User: The target is an ASCH domain-containing protein from Actinomycetes: MSARPTAMPVRAHEMGIYKRYFDLIATGRKTTEIRVNDASRKKIKEGSLIRFRCQGDEVLTRVTRVARYANFDEMFDHESVASVNPLATREEQVNNIRQIYPPEREALGVVAIGIQLVDPPRTI

The starting binder is a nanobody: QVQLQESGGGLVQAGGSLRLSCAASGSISSNYLMTWYRQAPGKQREWVATMSSSGRTLYASSVEGRFTLSRDNAKNTVYLQMNSLKPEDTAVYYCNLDQPFKQYWGQGTQVTVSS

This is the structural model for those sequences.
Amino acid sequence: MSARPTAMPVRAHEMGIYKRYFDLIATGRKTTEIRVNDASRKKIKEGSLIRFRCQGDEVLTRVTRVARYANFDEMFDHESVASVNPLATREEQVNNIRQIYPPEREALGVVAIGIQLVDPPRTI
Amino acid sequence: QVQLQESGGGLVQAGGSLRLSCAASGSISSNYLMTWYRQAPGKQREWVATMSSSGRTLYASSVEGRFTLSRDNAKNTVYLQMNSLKPEDTAVYYCNLDQPFKQYWGQGTQVTVSS
Repeated sequence: MSARPTAMPVRAHEMGIYKRYFDLIATGRKTTEIRVNDASRKKIKEGSLIRFRCQGDEVLTRVTRVARYANFDEMFDHESVASVNPLATREEQVNNIRQIYPPEREALGVVAIGIQLVDPPRTI
Repeated sequence: QVQLQESGGGLVQAGGSLRLSCAASGSISSNYLMTWYRQAPGKQREWVATMSSSGRTLYASSVEGRFTLSRDNAKNTVYLQMNSLKPEDTAVYYCNLDQPFKQYWGQGTQVTVSS
């Protein structure tokens, strides 16, 4: 059996995301994703791929930048509010994210992930 | 908890206009998004436009300049004014309410643009 090029799926970090944010990513309007900096998020680095999933839909992105902060307040002192969500004020965004993450999760630290859409690969 | 009713769809010639309405009833949060999506036969659902509770708007590039969101807060109704309609705008249009982080959907209204 001759060795042949293997058509492998693109390896990516997999992330679920709420519909309101998925639409912003898929249309290029959200260029910064924010998460608590747990063990899996610590593995994300510039050049990594992230596949966002929402209700059977998906979109592939490439990480362009990673910045880590102690909490979401510090993060928004340094990150563009509009790059995270152009439809919400800073106060609205902080309130929304703290409904998702309780204080003990935020205490792990937070990460801002710059992302850029990747066209679906036709081949590997 | 929340019910959405779309109206205003129909048949129109290319270059024409329609105004879609999405009326919401029930418990409406002070922190919501109202979004129009559309879906043509055999295609994936496409985002069209979103209005936030603070009145901020975004439009898909394919409709920007032709479609305009507005609202009447007294009626809990968001409008999509669609001008300069093209055959490719033909789709079922759905309104969606996102009240963090639950989704409510209307049943859709058909828009058909003939050449």

Where do they meet?

Advisor: The site includes a largely helical stretch of the target from Tyr18 to Arg29, a loop from Asn85 to Thr89, and the helical residues Glu92, Asn96 and Ile100. The binder's CDR2 gathers around target Leu87, while CDR1 and CDR3 meet at target Arg20. Framework residues Tyr37 and Trp47 cover target Lys19, Asp23, Thr27 and Arg29. Numbering runs sequentially along each chain, without an antibody scheme. Every structure and outcome here reflects a computed view of the interface, not a laboratory measurement.

User: What happens with S52Y and F101W?

Advisor: The pair is predicted to be strongly deleterious. Binder Ser52 only grazes target Leu87, but Phe101 nestles among target Tyr18, Arg20, Tyr21, Asn96 and Ile100. With both enlarged, the binder cannot be placed reliably. Crowding is plausible, though either substitution could be responsible.

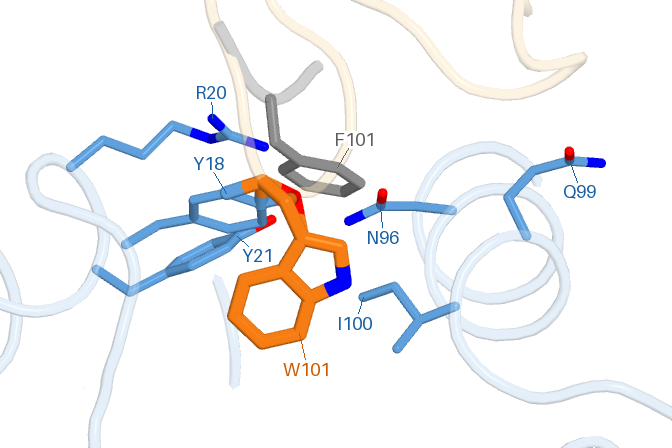
F101W is shown with target Tyr18, Arg20, Tyr21 and Ile100, with the old side chain gray, the new one orange and target residues blue. Throughout, dashed lines are the polar contacts of just the one model drawn; only those that persist from model to model count as bonds in the text.

User: What about R56F with L58F?

Advisor: This design is also predicted to be strongly deleterious. Binder Arg56 and Leu58 both rest on target Leu87, and Leu58 also reaches target Arg29 and Pro86. No dependable arrangement emerges with the phenylalanines, perhaps because rigid rings fit this loop poorly.

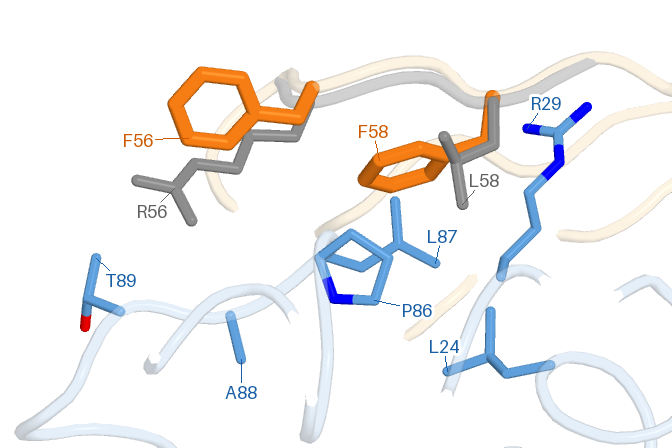
R56F and L58F are overlaid on the earlier pose beside target Arg29, Pro86 and Leu87.

User: And R56I alone?

Advisor: It is predicted to be deleterious. Isoleucine keeps the contact with target Leu87 and adds Ala88. Elsewhere, binder Ser54 gains a hydrogen bond to target Glu92, while binder Tyr37 stops packing against target Asp23. Hydrophobic contact may be a poor replacement for arginine's reach and polar tip. The starting sequence remains the working design.

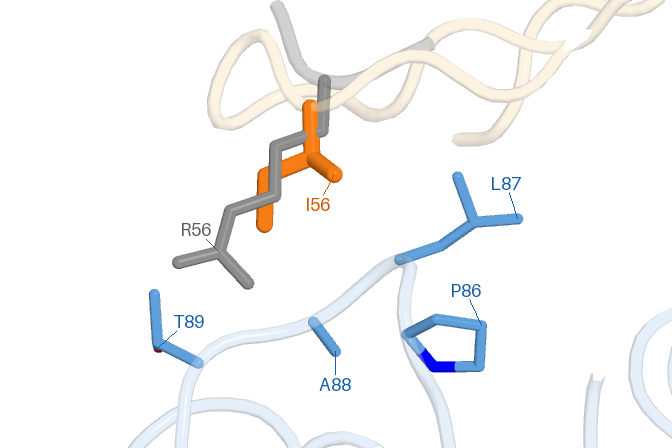
R56I is shown against the target loop from Pro86 to Thr89.

User: What does Q103L do?

Advisor: Q103L is predicted to be beneficial, and it enters the working design. Both glutamine and leucine lie against target Lys19, so the partner is unchanged. Lysine has a long hydrocarbon stem beneath its charge, and leucine may be the better match for that surface.

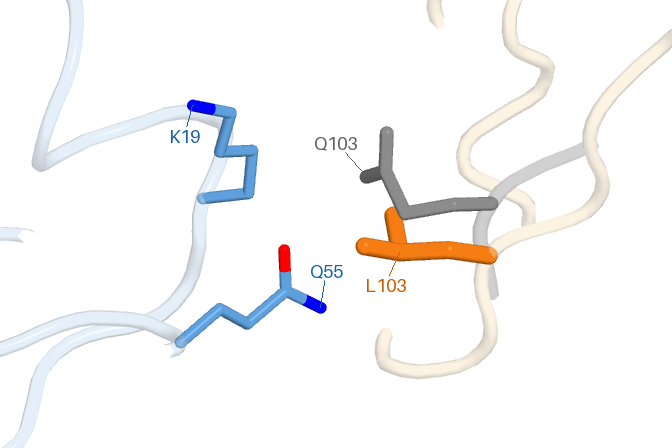
Q103L appears with target Lys19 and Gln55.

User: How do Y32L, L33F, D98E and L103I fare together?

Advisor: They are predicted to be strongly deleterious. Binder position 32 loses a faint contact with target Arg20, yet Phe33 adds target Leu87, Glu98 keeps the salt bridge to target Arg20 and adds Lys19, and Ile103 adds target Gln55. The cost may lie elsewhere: binder Asn31 loses its hydrogen bond to target Asn96, and binder Phe101 leaves target Ile100. New local contacts need not improve the whole interface.

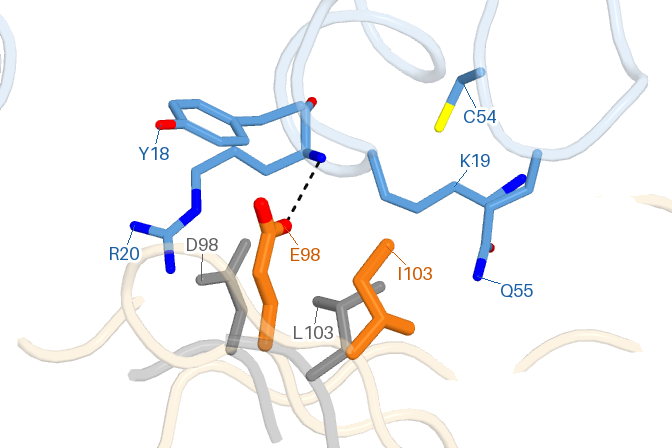
D98E and L103I are drawn with target Lys19, Arg20 and Gln55.

User: What if L33F is paired with R56N?

Advisor: That combination is predicted to be deleterious. Binder Phe33 again touches target Leu87 as well as Arg20. In the working design, Arg56 hydrogen-bonds to the backbone of target Ala88, whereas the shorter asparagine bonds to that of Leu87. Lost reach could matter, but the two effects cannot be separated.

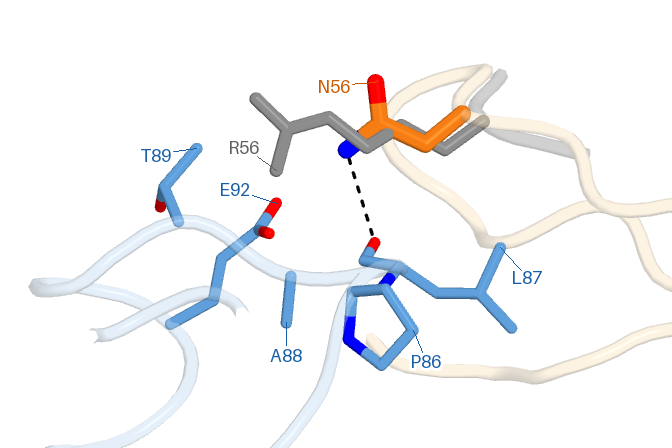
R56N is shown near target Leu87, Ala88 and Thr89.

User: And L33Y with T57K?

Advisor: These are predicted to be beneficial, and both join Q103L in the working design. Binder Tyr33 keeps leucine's contact with target Arg20, adds Leu87 and hydrogen-bonds to Asn85. Binder Arg56 also settles against target Ala88. Position 57 only brushes target Leu87 before and after, so tyrosine, with a ring for packing and a hydroxyl for bonding, is the likelier contributor, although no design isolates it.

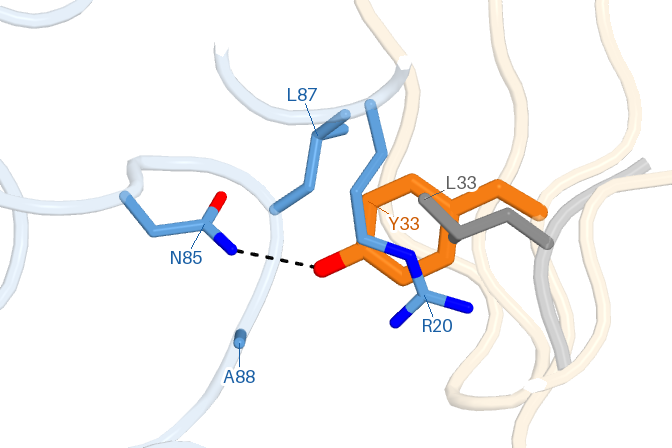
L33Y is drawn among target Arg20, Asn85 and Leu87.

User: What comes of T50S, S52E, S54T and F101Y?

Advisor: The set is predicted to be strongly deleterious, leaving no trustworthy placement. Beforehand, binder Thr50 leans on target Leu87, Ser52 bonds to that residue's backbone, Ser54 sits at the fringe, and Phe101 fills the patch around target Tyr21. A charged glutamate may disrupt the close approach to the loop, but any of the substitutions could contribute.

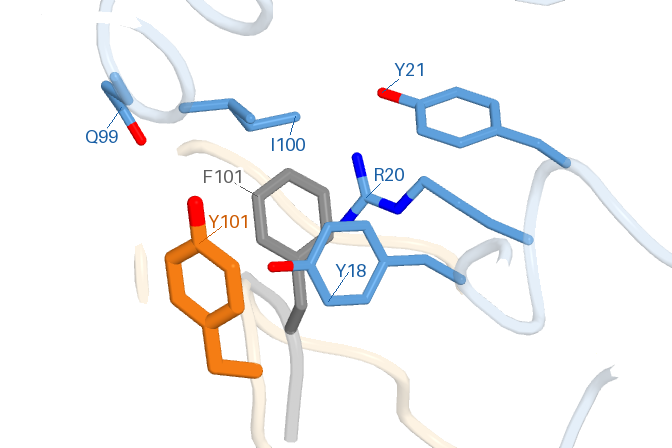
F101Y is overlaid on the earlier pose with target Tyr18, Arg20 and Tyr21.

User: How about Y33W and R56K?

Advisor: Together they are predicted to be deleterious. Tryptophan still covers target Arg20 and Leu87 but lacks the bond to Asn85. Lysine retains only target Leu87, giving up arginine's contacts with Ala88 and Thr89. Binder Asn31 also loses its bond to target Asn96. Preserving aromatic character and charge does not preserve hydrogen-bond geometry.

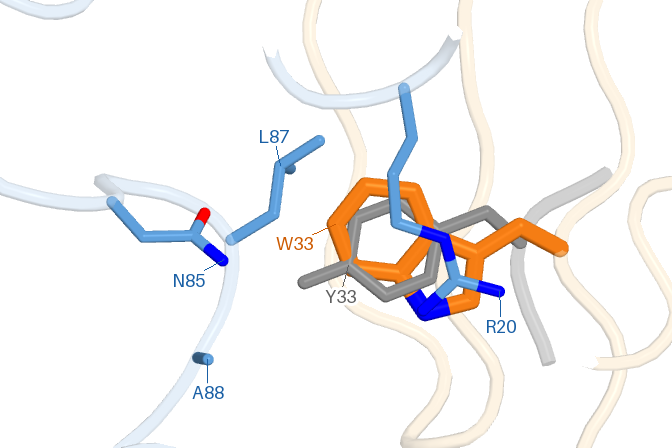
Y33W appears beside target Arg20, Asn85 and Leu87.

User: What about Y33L, K57W, P100H and F101L?

Advisor: This design is predicted to be strongly deleterious. Binder Lys57 and Pro100 hardly engage the target, whereas the rings of Tyr33 and Phe101 both lie against target Arg20. Shrinking both to leucine plausibly removes important packing, although the modelled complex is too uncertain to show new contacts.

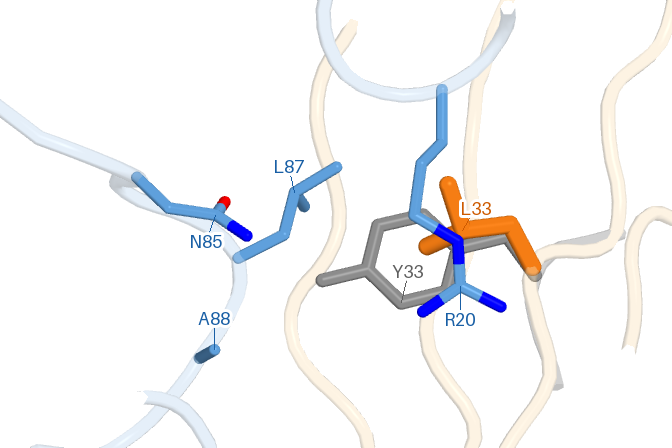
Y33L is superimposed on the earlier pose near target Arg20, Asn85 and Leu87.

User: And R56K, Y59L, Q99E and L103V?

Advisor: They are predicted to be deleterious. Binder Lys56 loses target Thr89 and the backbone bond to Ala88. Binder position 59 still bonds to target Arg29 through its own backbone, Glu99 stays peripheral, and Val103 still meets target Lys19. Although binder Asn31 gains a backbone bond to target Arg20, Tyr37 loses packing against target Lys19 and Asp23, and Phe101 against target Tyr21. The cost may be spread across these sites.

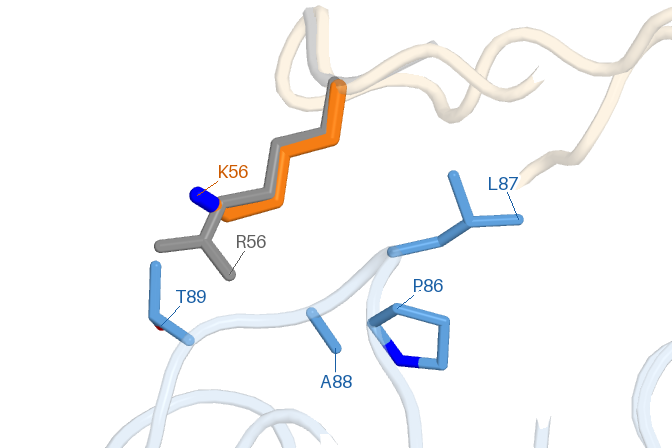
R56K is shown along target Pro86, Leu87, Ala88 and Thr89.

User: What do Y33S and L103T give?

Advisor: The change is predicted to be strongly deleterious, and no reliable complex is found. Serine is probably too short to span target Arg20, Asn85 and Leu87 as tyrosine does, while threonine offers target Lys19 less hydrophobic surface than leucine.

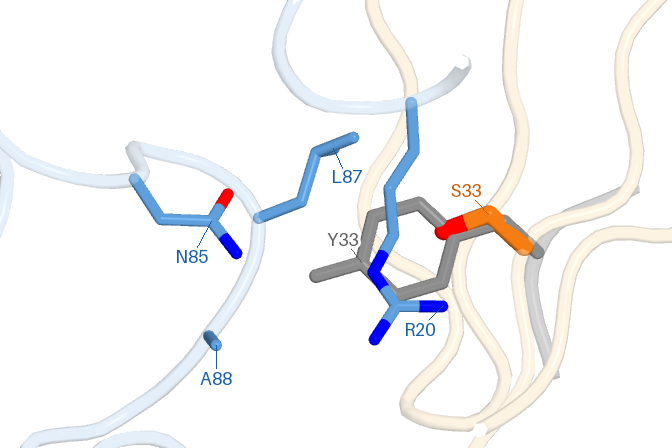
Y33S is drawn with target Arg20, Asn85 and Leu87.

User: How does a design with Y32P, Y33R, T50I and S54D do?

Advisor: It is predicted to be strongly deleterious, with the binder's position unresolved. Binder Tyr32 and Ser54 are marginal contacts, but Tyr33 and Thr50 both press on target Leu87. Arginine at 33 could repel target Arg20, proline could distort CDR1, and isoleucine could crowd the target loop. None of these possibilities is isolated.

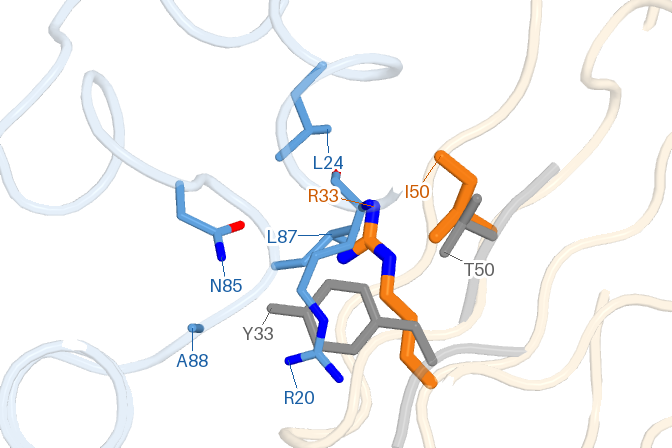
Y33R and T50I are placed on the earlier pose beside target Arg20, Leu24, Asn85 and Leu87.

User: What about T50D by itself?

Advisor: T50D is predicted to be deleterious. Aspartate keeps the contact with target Leu87 and forms a salt bridge to Arg20. Binder Thr35 also bonds to that arginine, and binder Pro100 and Phe101 reach target Asn96. However, binder Asp98 loses its backbone bond to target Arg20, and binder Arg56 and Leu58 lose packing against target Ala88 and Pro86, respectively. Burying a charge beside a leucine may cost more than the salt bridge returns.

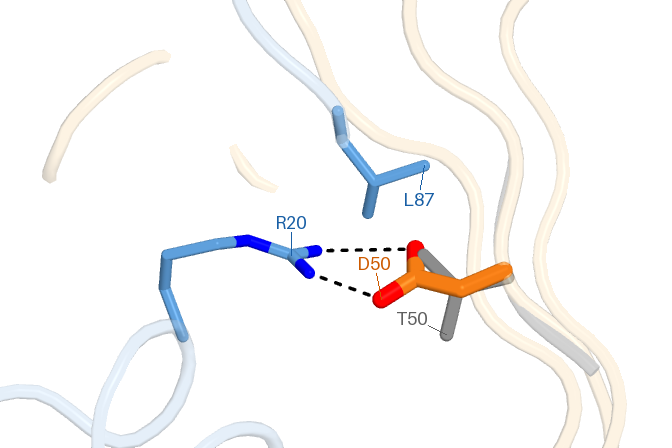
T50D appears with target Arg20 and Leu87.

User: And L58Y with D98K?

Advisor: This pair is predicted to be strongly deleterious, yielding no credible placement. Binder Asp98 pairs with target Arg20, so lysine would replace attraction with likely repulsion. Tyrosine may also be too bulky where binder Leu58 fits among target Arg29, Pro86 and Leu87.

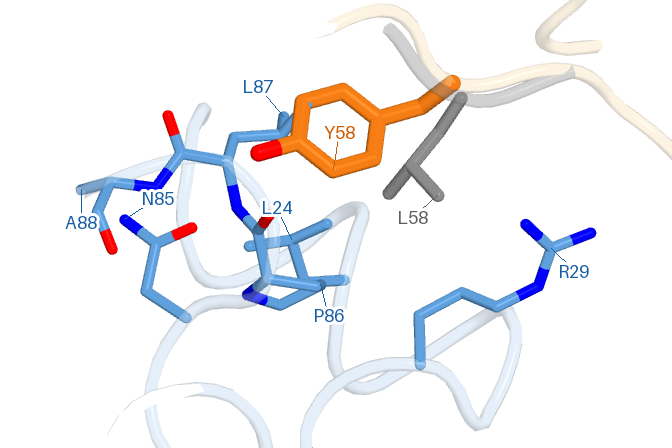
L58Y is overlaid on the earlier pose among target Arg29, Pro86 and Leu87.

User: What happens with Y33I, R56I, P100G and F101L?

Advisor: These are predicted to be strongly deleterious, and their contacts cannot be assigned. The binder gives up the side chains that bond to target Asn85 and Ala88, along with the ring against target Tyr18 and Tyr21. Glycine may also loosen CDR3. R56I is unfavorable alone in the starting design, but its share here is unknown.

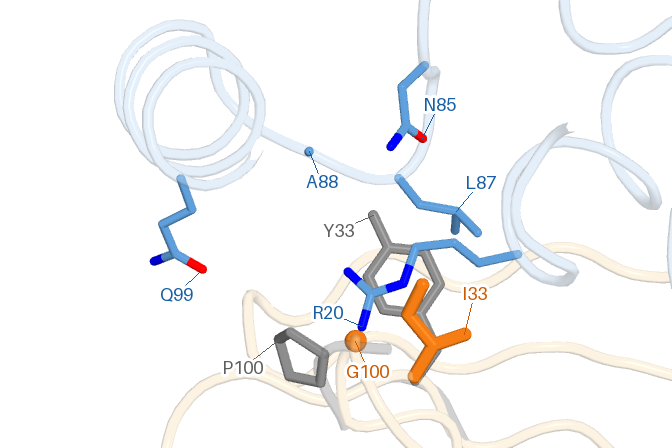
Y33I and P100G are set on the earlier pose near target Arg20, Asn85, Leu87 and Gln99.

User: How about Y33W, Q99V, F101E and L103W?

Advisor: The combination is predicted to be strongly deleterious. Binder Trp33 spreads onto target Leu24 but loses the bond to Asn85, Trp103 adds target Gln55, and Val99 remains peripheral. Binder Glu101 touches and bonds to target Tyr18 while abandoning Arg20, Tyr21 and Ile100. Binder Tyr37 trades its packing for a bond to target Lys19, and Asn31 loses target Asn96. Extra bulk elsewhere apparently cannot offset these losses.

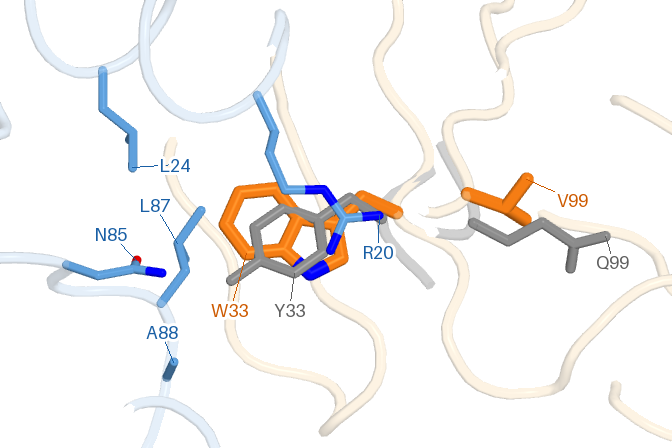
Y33W and Q99V are shown with target Arg20, Leu24, Asn85 and Leu87.

User: What do N31K, G55D, P100M and F101Y do?

Advisor: They are predicted to be beneficial, and all enter the working design. Binder Tyr101 keeps target Tyr18, Arg20 and Tyr21, loses Ile100, and adds a hydrogen bond to Tyr21. Binder Ser54 gains a bond to target Glu92. Lys31 gives up asparagine's bonds to target Arg20 and Asn96, Asp55 has no lasting contact, and Met100 only skims target Arg20. Binder Asp98 keeps just its salt bridge. The new bonds may outweigh the losses, but no substitution can take sole credit. F101Y also appears in an unfavorable design, so its companions matter.

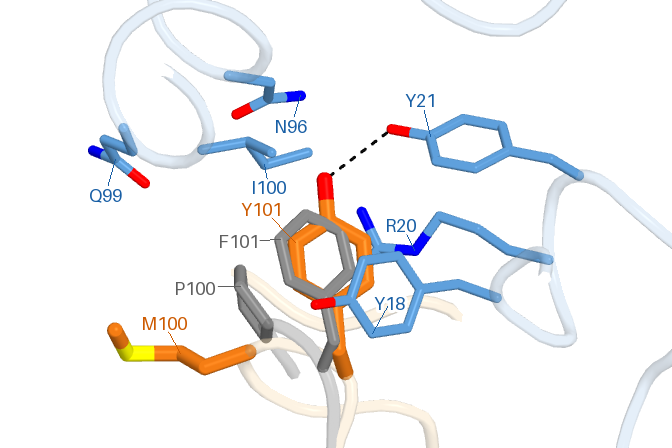
F101Y and P100M are drawn with target Tyr18, Arg20, Tyr21 and Asn96.

User: And L103Q?

Advisor: Restoring glutamine is predicted to be deleterious, so leucine stays. Either residue touches target Lys19. With glutamine, binder Asp98 gains backbone hydrogen bonding with target Arg20 and Met100 reaches target Tyr18, but Tyr101 loses its hold on target Arg20 and Tyr21. Leucine may help position CDR3 as well as suit the lysine's stem.

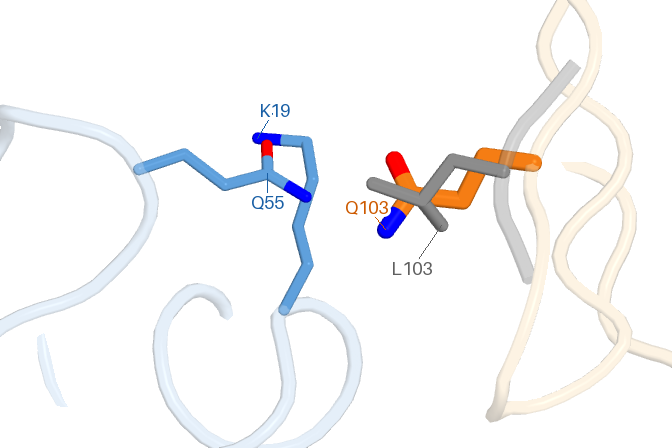
L103Q appears beside target Lys19 and Gln55.

User: Which design is best overall?

Advisor: It carries N31K, L33Y, G55D, T57K, P100M, F101Y and Q103L. Together these are predicted to be strongly beneficial relative to the start, with a confidently modelled interface.

Its sequence is: QVQLQESGGGLVQAGGSLRLSCAASGSISSKYYMTWYRQAPGKQREWVATMSSSDRKLYASSVEGRFTLSRDNAKNTVYLQMNSLKPEDTAVYYCNLDQMYKLYWGQGTQVTVSS

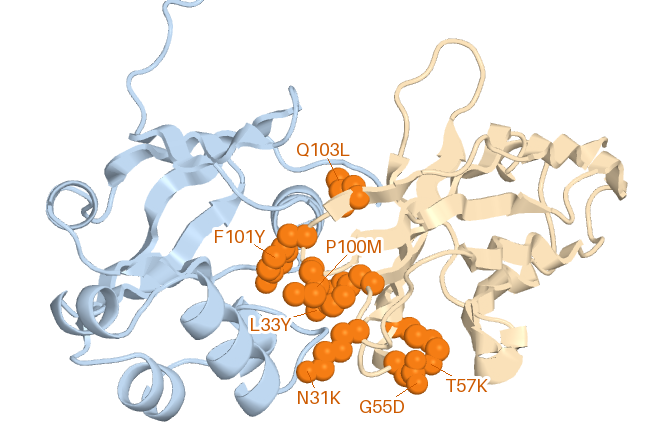
The whole complex shows the target in pale blue and the binder in pale orange, with side chains that differ from the start as orange spheres.

User: What does this target want from a binder?

Advisor: Around target Arg20, the predictions favor aromatic rings and an acidic partner: binder Tyr33 reaching target Asn85 and Leu87, Tyr101 bonding to target Tyr21, and Asp98 supplying the salt bridge. Around target Leu87, they favor small, uncharged Thr50 and Ser52 in the binder, aliphatic Leu58, and Arg56 with its reach to the target Ala88 backbone. Against target Lys19, leucine at 103 is preferred to glutamine in both directions of substitution. Binder Tyr37 and Trp47 provide framework contacts, though alternatives are unexplored.

The predictions disfavor aspartate at binder position 50, and every design replacing Arg56 fares worse. With less certainty, because the substitutions come in groups, they also argue against losing the ring at 33 or 101, adding one at 52 or 58, or reversing the charge at 98.